Scientist: The target is a 2'-5' RNA ligase family protein from Mycena maculata.

Target sequence: MPQTYTGITIQFALARGRKRTWMNDLRQGLYPEHGPAHVMLFGPFTISRDHWSGLRDKLEEIAADLEPFVLEECGVYQCNDWVGIQFAQEDDGEQDHFSEIVDELEEWVPKRAVDWPHITVYRGPSRGANIEYFHEWLGTKAIRRRVAALVEDYSRRRGGNGLSVKVTGLELLQNGELVESFPFAV

Starting minibinder: MSEKEKKLIKLIKALEYLIEMLERVIERFEERIKEDGDEEVVEDYLPMIKLIIDFIKEVIKKIEKTLK

Computed backbone of the complex, before any changes:
Amino acid sequence: MPQTYTGITIQFALARGRKRTWMNDLRQGLYPEHGPAHVMLFGPFTISRDHWSGLRDKLEEIAADLEPFVLEECGVYQCNDWVGIQFAQEDDGEQDHFSEIVDELEEWVPKRAVDWPHITVYRGPSRGANIEYFHEWLGTKAIRRRVAALVEDYSRRRGGNGLSVKVTGLELLQNGELVESFPFAV
Amino acid sequence: MSEKEKKLIKLIKALEYLIEMLERVIERFEERIKEDGDEEVVEDYLPMIKLIIDFIKEVIKKIEKTLK
Repeated sequence: MPQTYTGITIQFALARGRKRTWMNDLRQGLYPEHGPAHVMLFGPFTISRDHWSGLRDKLEEIAADLEPFVLEECGVYQCNDWVGIQFAQEDDGEQDHFSEIVDELEEWVPKRAVDWPHITVYRGPSRGANIEYFHEWLGTKAIRRRVAALVEDYSRRRGGNGLSVKVTGLELLQNGELVESFPFAV
Repeated sequence: MSEKEKKLIKLIKALEYLIEMLERVIERFEERIKEDGDEEVVEDYLPMIKLIIDFIKEVIKKIEKTLK
């Protein structure tokens, strides 16, 4: 039988810092069930053994050609029952690194990338006792509005220096556990 | 069990979740104070705590309305 690797995800490696910690703490307060805050590129997918080493080689190749970059908060989004903080690279005429990385990985990953870099801070109940009732009472739209107010307040208190993440590499995970890190050039 | 009682039970369970949420955020705040406590940590976490308290107040108001 052909060997396959299941539950594979690809995400950004994020530098430690107060802004990332704050967003993680918000997520752990609102939505602790699915681990720490992260910026995912490709959600769970299955890949064959034949494509596995090629994917890893491609990730290493991409990382060797990039230096760390910053993504700045650009809004709080809602998608169905998810609430997240959205990020974008500052438009200063340089190539959008997120799009570039996704384009280079497209032939190796049998799944569409996420539409935008984001950190999910709340997701409505799939099940689970008490979160189900909290969600039923308040609803995702109201949660989004309150999270958006927090994010705006964070930026205002800092003179417009809002939330951001510093991307330092790529990470390959299986079933939520780190398999390999691909740090960017220093 | 009446529909009113079912609604009250759901609201009480939502309140339990909010209290747990508040506990988690306070624990994170305490950890940040211990690691590198300064005025910025207080300013960053106080709004988060107040948000959860506002949710708790809203659920309590809904429980009161349901009892009437």

All structures and binding effects here are computed estimates that no experiment has tested.

What is the predicted binding outcome of p.Glu40Thr + p.Glu58Leu?

Colleague: A reduction. In binder helix 2, Glu40 forms salt bridges with target Arg18 and Arg158, whereas threonine only hydrogen-bonds to Arg18. Leucine at 58 trades contact with target Trp137 and a salt bridge to Arg146 for contact with Leu138. Removing acids that face arginines probably costs attraction.

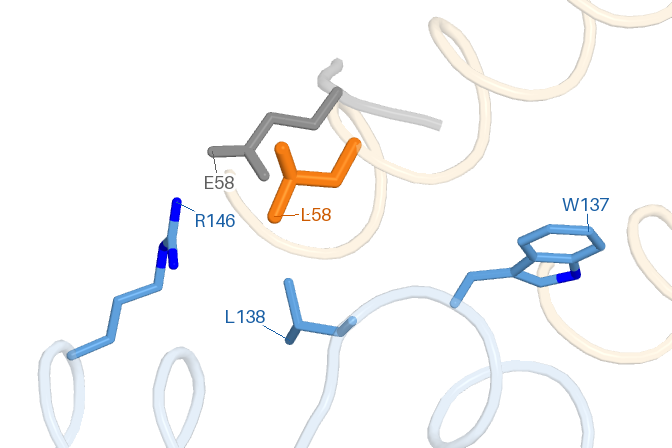
The p.Glu58Leu substitution near target Trp137, Leu138 and Arg146, with the old side chain gray, the new one orange and target residues blue. Here and below, any dashes link polar atoms that lie close in one sampled model; some don't hold up in repeat predictions, and the text doesn't count them.

Scientist: Does p.Met21Asn + p.Val59Trp enhance modelled binding?

Colleague: No, it reduces it sharply. Originally, Met21 in binder helix 1 rests against target Gly29, Leu30 and Phe134, and Val59 in helix 2 against Trp137. The variant cannot be placed reliably, so a polar amide on a greasy surface and crowding by tryptophan are only possible explanations.

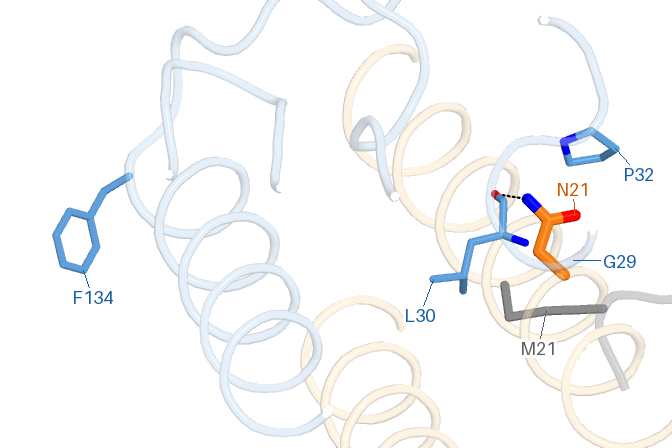
The p.Met21Asn substitution with target Gly29, Leu30 and Phe134.

Scientist: Is p.Lys10Glu + p.Tyr17Phe predicted to gain or lose affinity?

Colleague: Neither; it is about level, and the starting design remains the reference. In helix 1, position 10 loses its salt bridge to target Glu136 but hydrogen-bonds to the Asn130 backbone. Phe17 meets target Leu138, where tyrosine touched Asn130, Ile131 and Phe134 and hydrogen-bonded to the Leu30 backbone. The exchanges may offset each other.

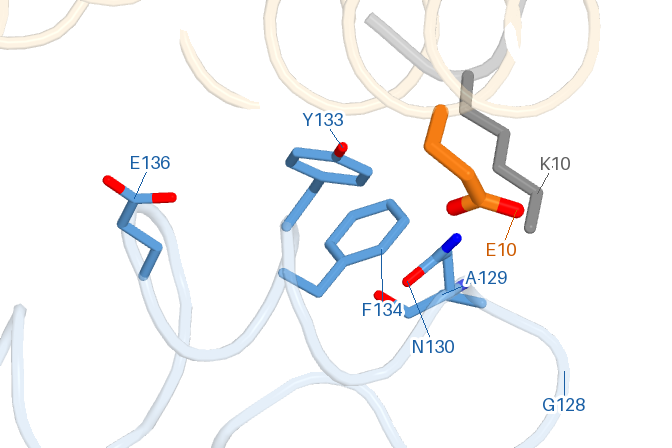
The p.Lys10Glu substitution with target Asn130, Tyr133 and Glu136.

Scientist: Is computed binding diminished in p.Pro47Val + p.Leu51Phe?

Colleague: No, it is essentially unchanged, and the reference stays. In helix 2, valine settles against target Leu150, which proline only grazed. Phe51 adds target Leu30 and Val147 to leucine's partners, Arg146 and Leu150. Binder Glu43 loses a backbone hydrogen bond to target Arg157, and the extra hydrophobic contact brings no evident net gain.

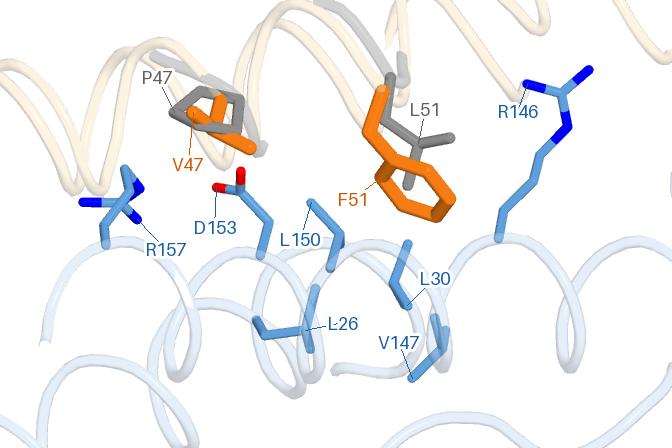
The p.Pro47Val + p.Leu51Phe substitutions with target Leu30, Arg146, Val147 and Leu150.

Scientist: Do the predictions call p.Lys13Pro + p.Glu16Arg favourable?

Colleague: No, highly unfavourable. In the reference, Lys13 lies against target Tyr133 and Glu16 hydrogen-bonds to Asn130. No trustworthy arrangement emerges for the variant. Proline lacks the backbone NH that a helix needs and may disrupt helix 1, though the charge reversal could also contribute.

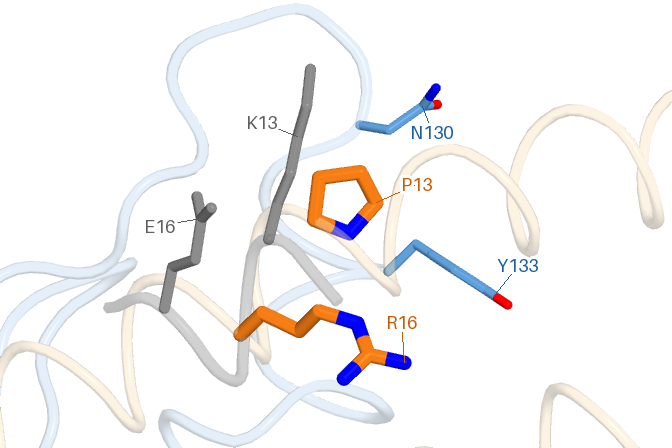
The p.Lys13Pro + p.Glu16Arg substitutions with target Asn130 and Tyr133.

Scientist: What outcome is expected for p.Tyr17Phe + p.Arg24Phe?

Colleague: An improvement, making this the new reference. Phe17 gives up the hydrogen bond to target Leu30 but nestles among Leu30, Asn130, Ile131 and Phe134. Further along helix 1, Arg24 hydrogen-bonded to the backbone of target Gln28 and Gly29; phenylalanine lies against both and Asp25. Covering this surface with rings may be worth more than those bonds, although neither substitution is tested alone.

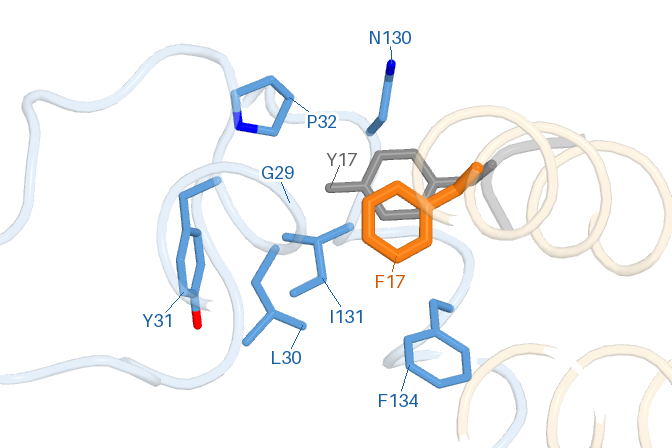
The p.Tyr17Phe substitution with target Leu30, Asn130, Ile131 and Phe134.

Scientist: Does p.Phe17Leu + p.Asp44Asn enhance predicted binding?

Colleague: No, it reduces it. The smaller Leu17 no longer reaches target Leu30. In helix 2, Asn44 keeps a backbone hydrogen bond with target Trp22, but aspartate's salt bridges to Arg157 and Arg158 give way to a hydrogen bond with Arg158. Both the ring and the charge may be missed.

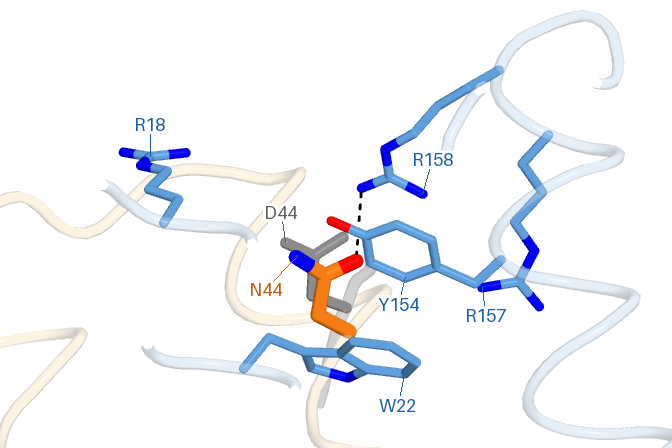
The p.Asp44Asn substitution with target Trp22, Arg157 and Arg158.

Scientist: Does p.Phe17Ala + p.Phe24Asn gain or lose computed affinity?

Colleague: It loses affinity. Ala17 retains target Asn130 and Ile131 but releases Leu30 and Phe134, while Asn24 merely brushes Gln28, Gly29 and Pro32. That fits a need for broad nonpolar side chains on this face of helix 1.

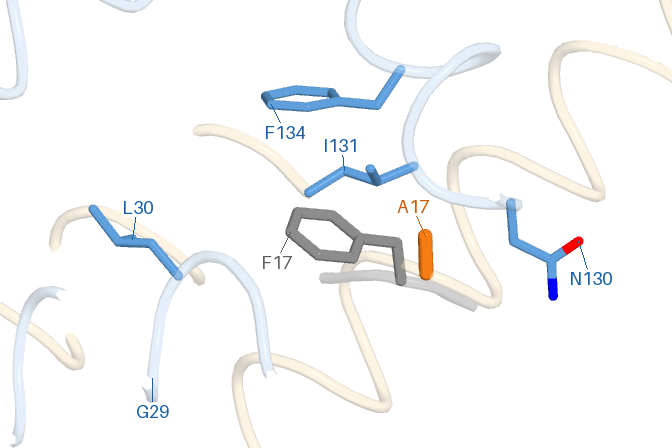
The p.Phe17Ala substitution with target Leu30, Asn130, Ile131 and Phe134.

Scientist: Is modelled binding diminished in p.Leu18Ala + p.Arg28Met?

Colleague: Yes, greatly. Binder Leu18 touched target Phe134, and binder Arg28 formed a salt bridge with Asp25. Neither replacement holds a stable contact, and the binder shifts, also separating its Leu11 from target Trp137. The original pair may help hold helix 1 in position.

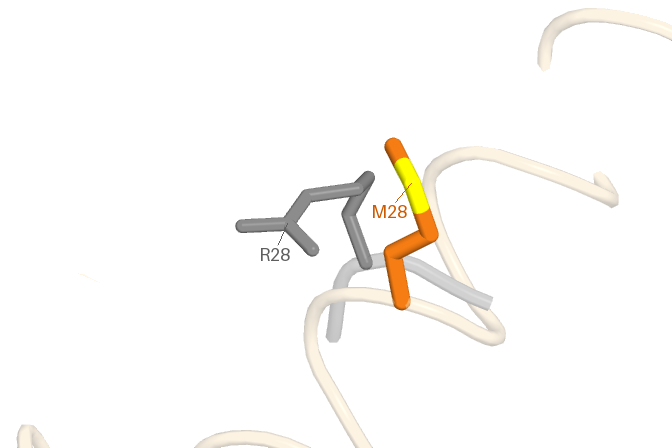
The p.Arg28Met substitution, with the old binder laid onto the new pose and no target residue close enough to draw.

Scientist: Is p.Ala14Tyr + p.Asp44Gln expected to be favourable?

Colleague: No, very unfavourable. In helix 1, Tyr14 hydrogen-bonds to the backbone of target Tyr133 and reaches Trp137, but loses alanine's contact with Phe134. Gln44 hydrogen-bonds to target Tyr154 and forfeits both arginine salt bridges. The new bonds apparently cannot offset the lost charge, the added bulk, or both.

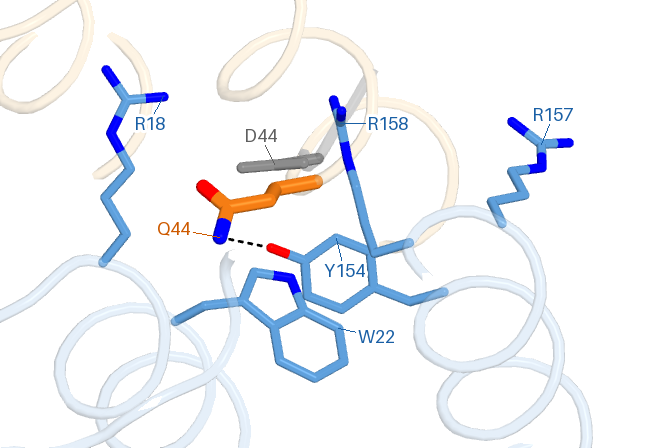
The p.Asp44Gln substitution with target Tyr154, Arg157 and Arg158.

Scientist: What is the modelled outcome of p.Lys13Pro + p.Leu51Tyr?

Colleague: A large reduction. Pro13 still touches target Tyr133, while Tyr51 keeps Leu150 but loses Arg146. Such modest contact changes hardly explain the drop; proline straining helix 1 is again plausible, as is a poorly accommodated hydroxyl at 51.

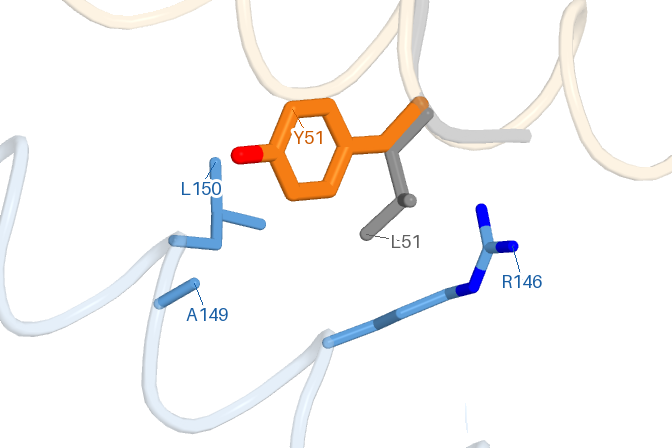
The p.Leu51Tyr substitution with target Arg146, Ala149 and Leu150.

Scientist: Does p.Phe24Val + p.Phe55Tyr enhance computed binding?

Colleague: No, it reduces it severely. Val24 keeps target Gln28 and Gly29 but falls short of Asp25. In helix 2, Tyr55 meets the same target residues as phenylalanine: Phe134, Leu138 and Arg146. Binder Glu40 and Glu43 also lose backbone hydrogen bonds to target arginines. Reduced coverage at 24 or a hydroxyl in greasy surroundings could be responsible.

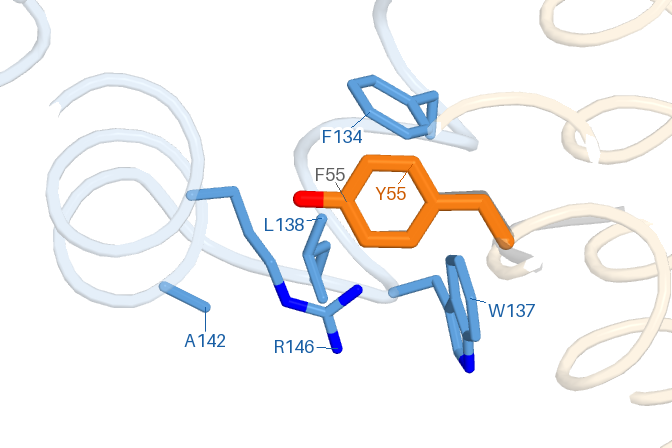
The p.Phe55Tyr substitution with target Phe134, Leu138 and Arg146.

Scientist: Is p.Lys13Gln + p.Glu58Pro expected to gain or lose affinity?

Colleague: It loses affinity. Gln13 preserves the contact with target Tyr133, but Pro58 exchanges Trp137 and the Arg146 salt bridge for Leu138, as leucine did. That recurring loss suggests the acid is useful, and proline may also distort helix 2.

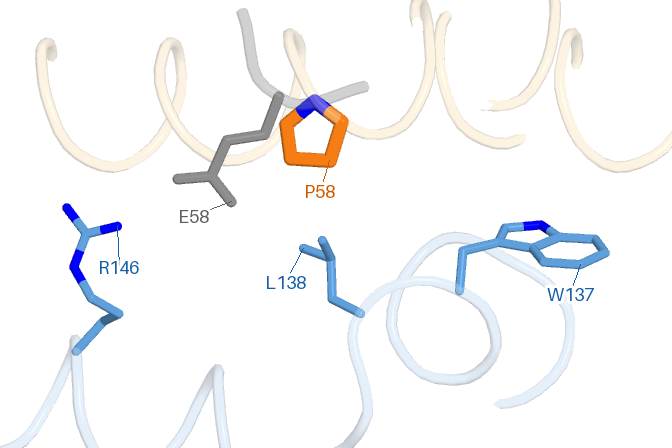
The p.Glu58Pro substitution with target Trp137, Leu138 and Arg146.

Scientist: Is predicted binding diminished in p.Lys13Tyr + p.Phe55Trp?

Colleague: No, it is enhanced, and this becomes the reference. Tyr13 lies against target Tyr133, as lysine did, now offering a ring. Trp55 keeps target Phe134, Leu138 and Arg146 and extends to Leu30 and Trp137. Binder Ala14 also gains target Trp137, and Glu16 hydrogen-bonds to Asn130. Fuller coverage of this aromatic patch probably helps, but the credit belongs to the pair.

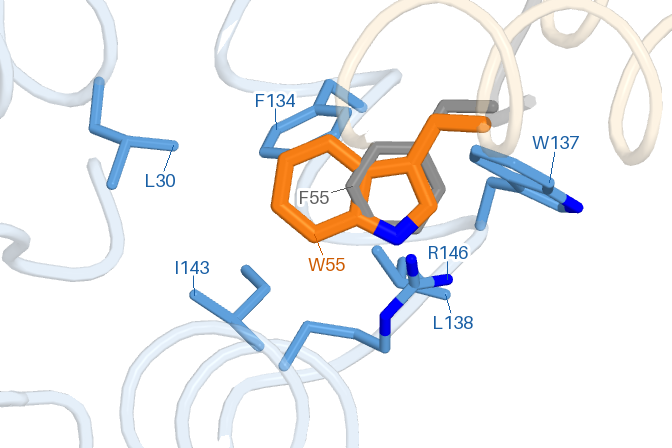
The p.Phe55Trp substitution with target Leu30, Phe134, Trp137, Leu138 and Arg146.

Scientist: Do the models find p.Met21Arg + p.Trp55Phe favourable?

Colleague: No, unfavourable. Arg21 hydrogen-bonds to the backbone of target Gln28 but abandons Leu30. Phe55 picks up target Ile143 and loses Trp137. Both changes remove nonpolar contact, which may explain the decline.

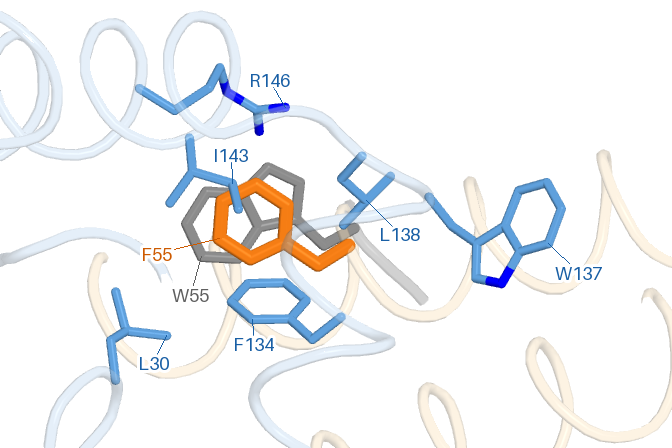
The p.Trp55Phe substitution with target Phe134, Trp137 and Ile143.

Scientist: What binding outcome is computed for p.Leu18Phe + p.Phe24Val?

Colleague: A steep reduction. Binder Leu18 touches target Phe134 and Trp137, yet the larger phenylalanine keeps only Phe134. Val24 has no lasting contact with the target. Both variants carrying Val24 fare badly, perhaps because valine is short and a poor helix former, though each carries another substitution.

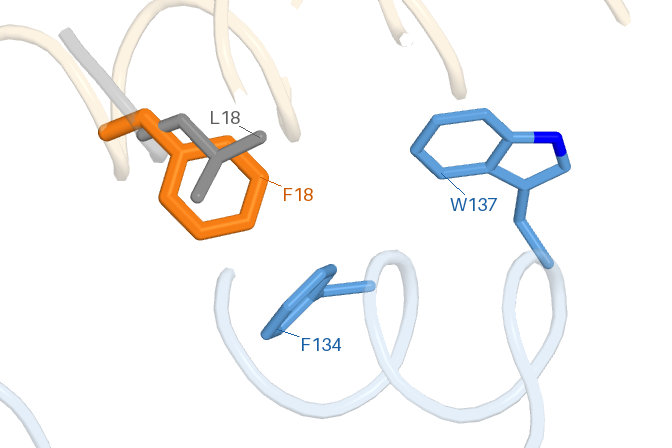
The p.Leu18Phe substitution with target Phe134 and Trp137.

Scientist: Is p.Ala14Leu + p.Phe17Leu predicted to enhance binding?

Colleague: No, it reduces it. Leu14 meets the same target rings as alanine: Tyr133, Phe134 and Trp137. Leu17 keeps only target Asn130, losing Leu30, Pro32, Ile131 and Phe134. The missing ring may matter, or extra bulk at 14 may push the helix away.

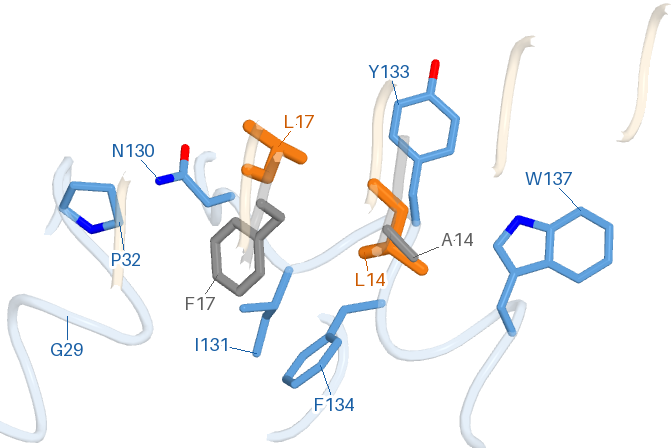
The p.Ala14Leu + p.Phe17Leu substitutions with target Asn130, Tyr133, Phe134 and Trp137.

Scientist: Does p.Arg32Asp + p.Glu43Tyr gain or lose modelled affinity?

Colleague: It loses affinity. In helix 1, Arg32 sits near the like-charged target Arg18, but aspartate simply faces another like charge, Asp25. In helix 2, Tyr43 gains a backbone hydrogen bond with target Arg157, while removing an acid that skimmed Arg157 and Arg158. The charge balance probably suffers.

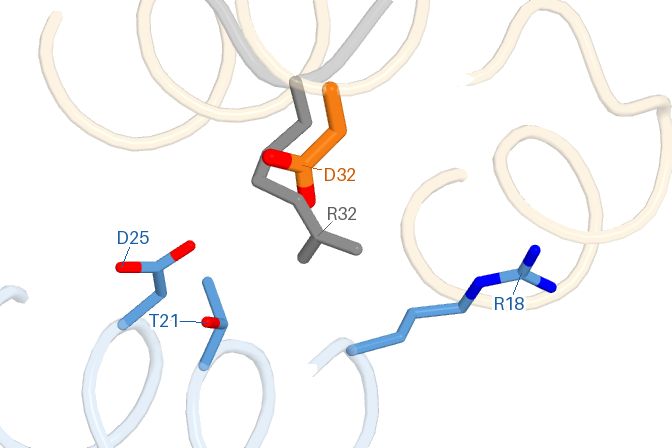
The p.Arg32Asp substitution with target Arg18, Thr21 and Asp25.

Scientist: Which design comes out best overall?

Colleague: The one carrying p.Lys13Tyr + p.Tyr17Phe + p.Arg24Phe + p.Phe55Trp. It is predicted to bind better than the start, with a confidently modelled interface.

Final sequence: MSEKEKKLIKLIYALEFLIEMLEFVIERFEERIKEDGDEEVVEDYLPMIKLIIDWIKEVIKKIEKTLK

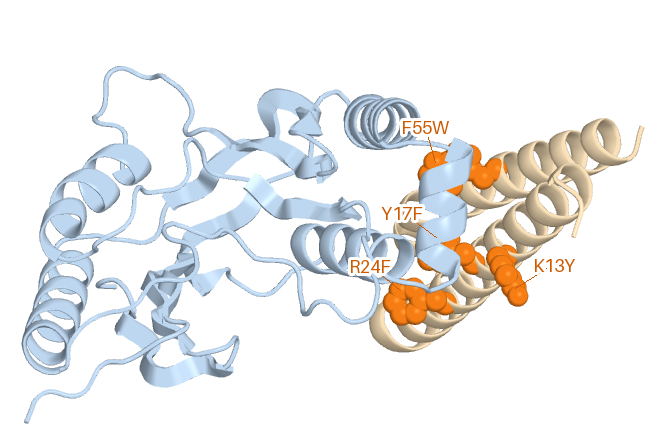
The final complex, with the target pale blue, the binder pale orange and side chains that differ from the start as orange spheres.

Scientist: What does this target want from a binder?

Colleague: Since substitutions come in pairs, individual roles are inferred. The predictions favour aromatic coverage: binder Phe17 and Trp55 on the hydrophobic surface around target Leu30 and Phe134, Tyr13 against Tyr133, and Phe24 over Asp25, Gln28 and Gly29. They favour keeping binder Ala14 small, with Leu18, Met21 and Val59 as nonpolar support. Binder Met48 and Tyr45 also remain against target Trp22, though they are never varied.

They favour matched charges too: binder Glu40, Asp44 and Glu58 facing target Arg18, Arg158 and Arg146, and binder Arg28 facing Asp25. They disfavour neutralising those charges, introducing proline into the helices, shrinking the rings at binder positions 17, 24 and 55, and placing polar groups at 21, 51 or 55.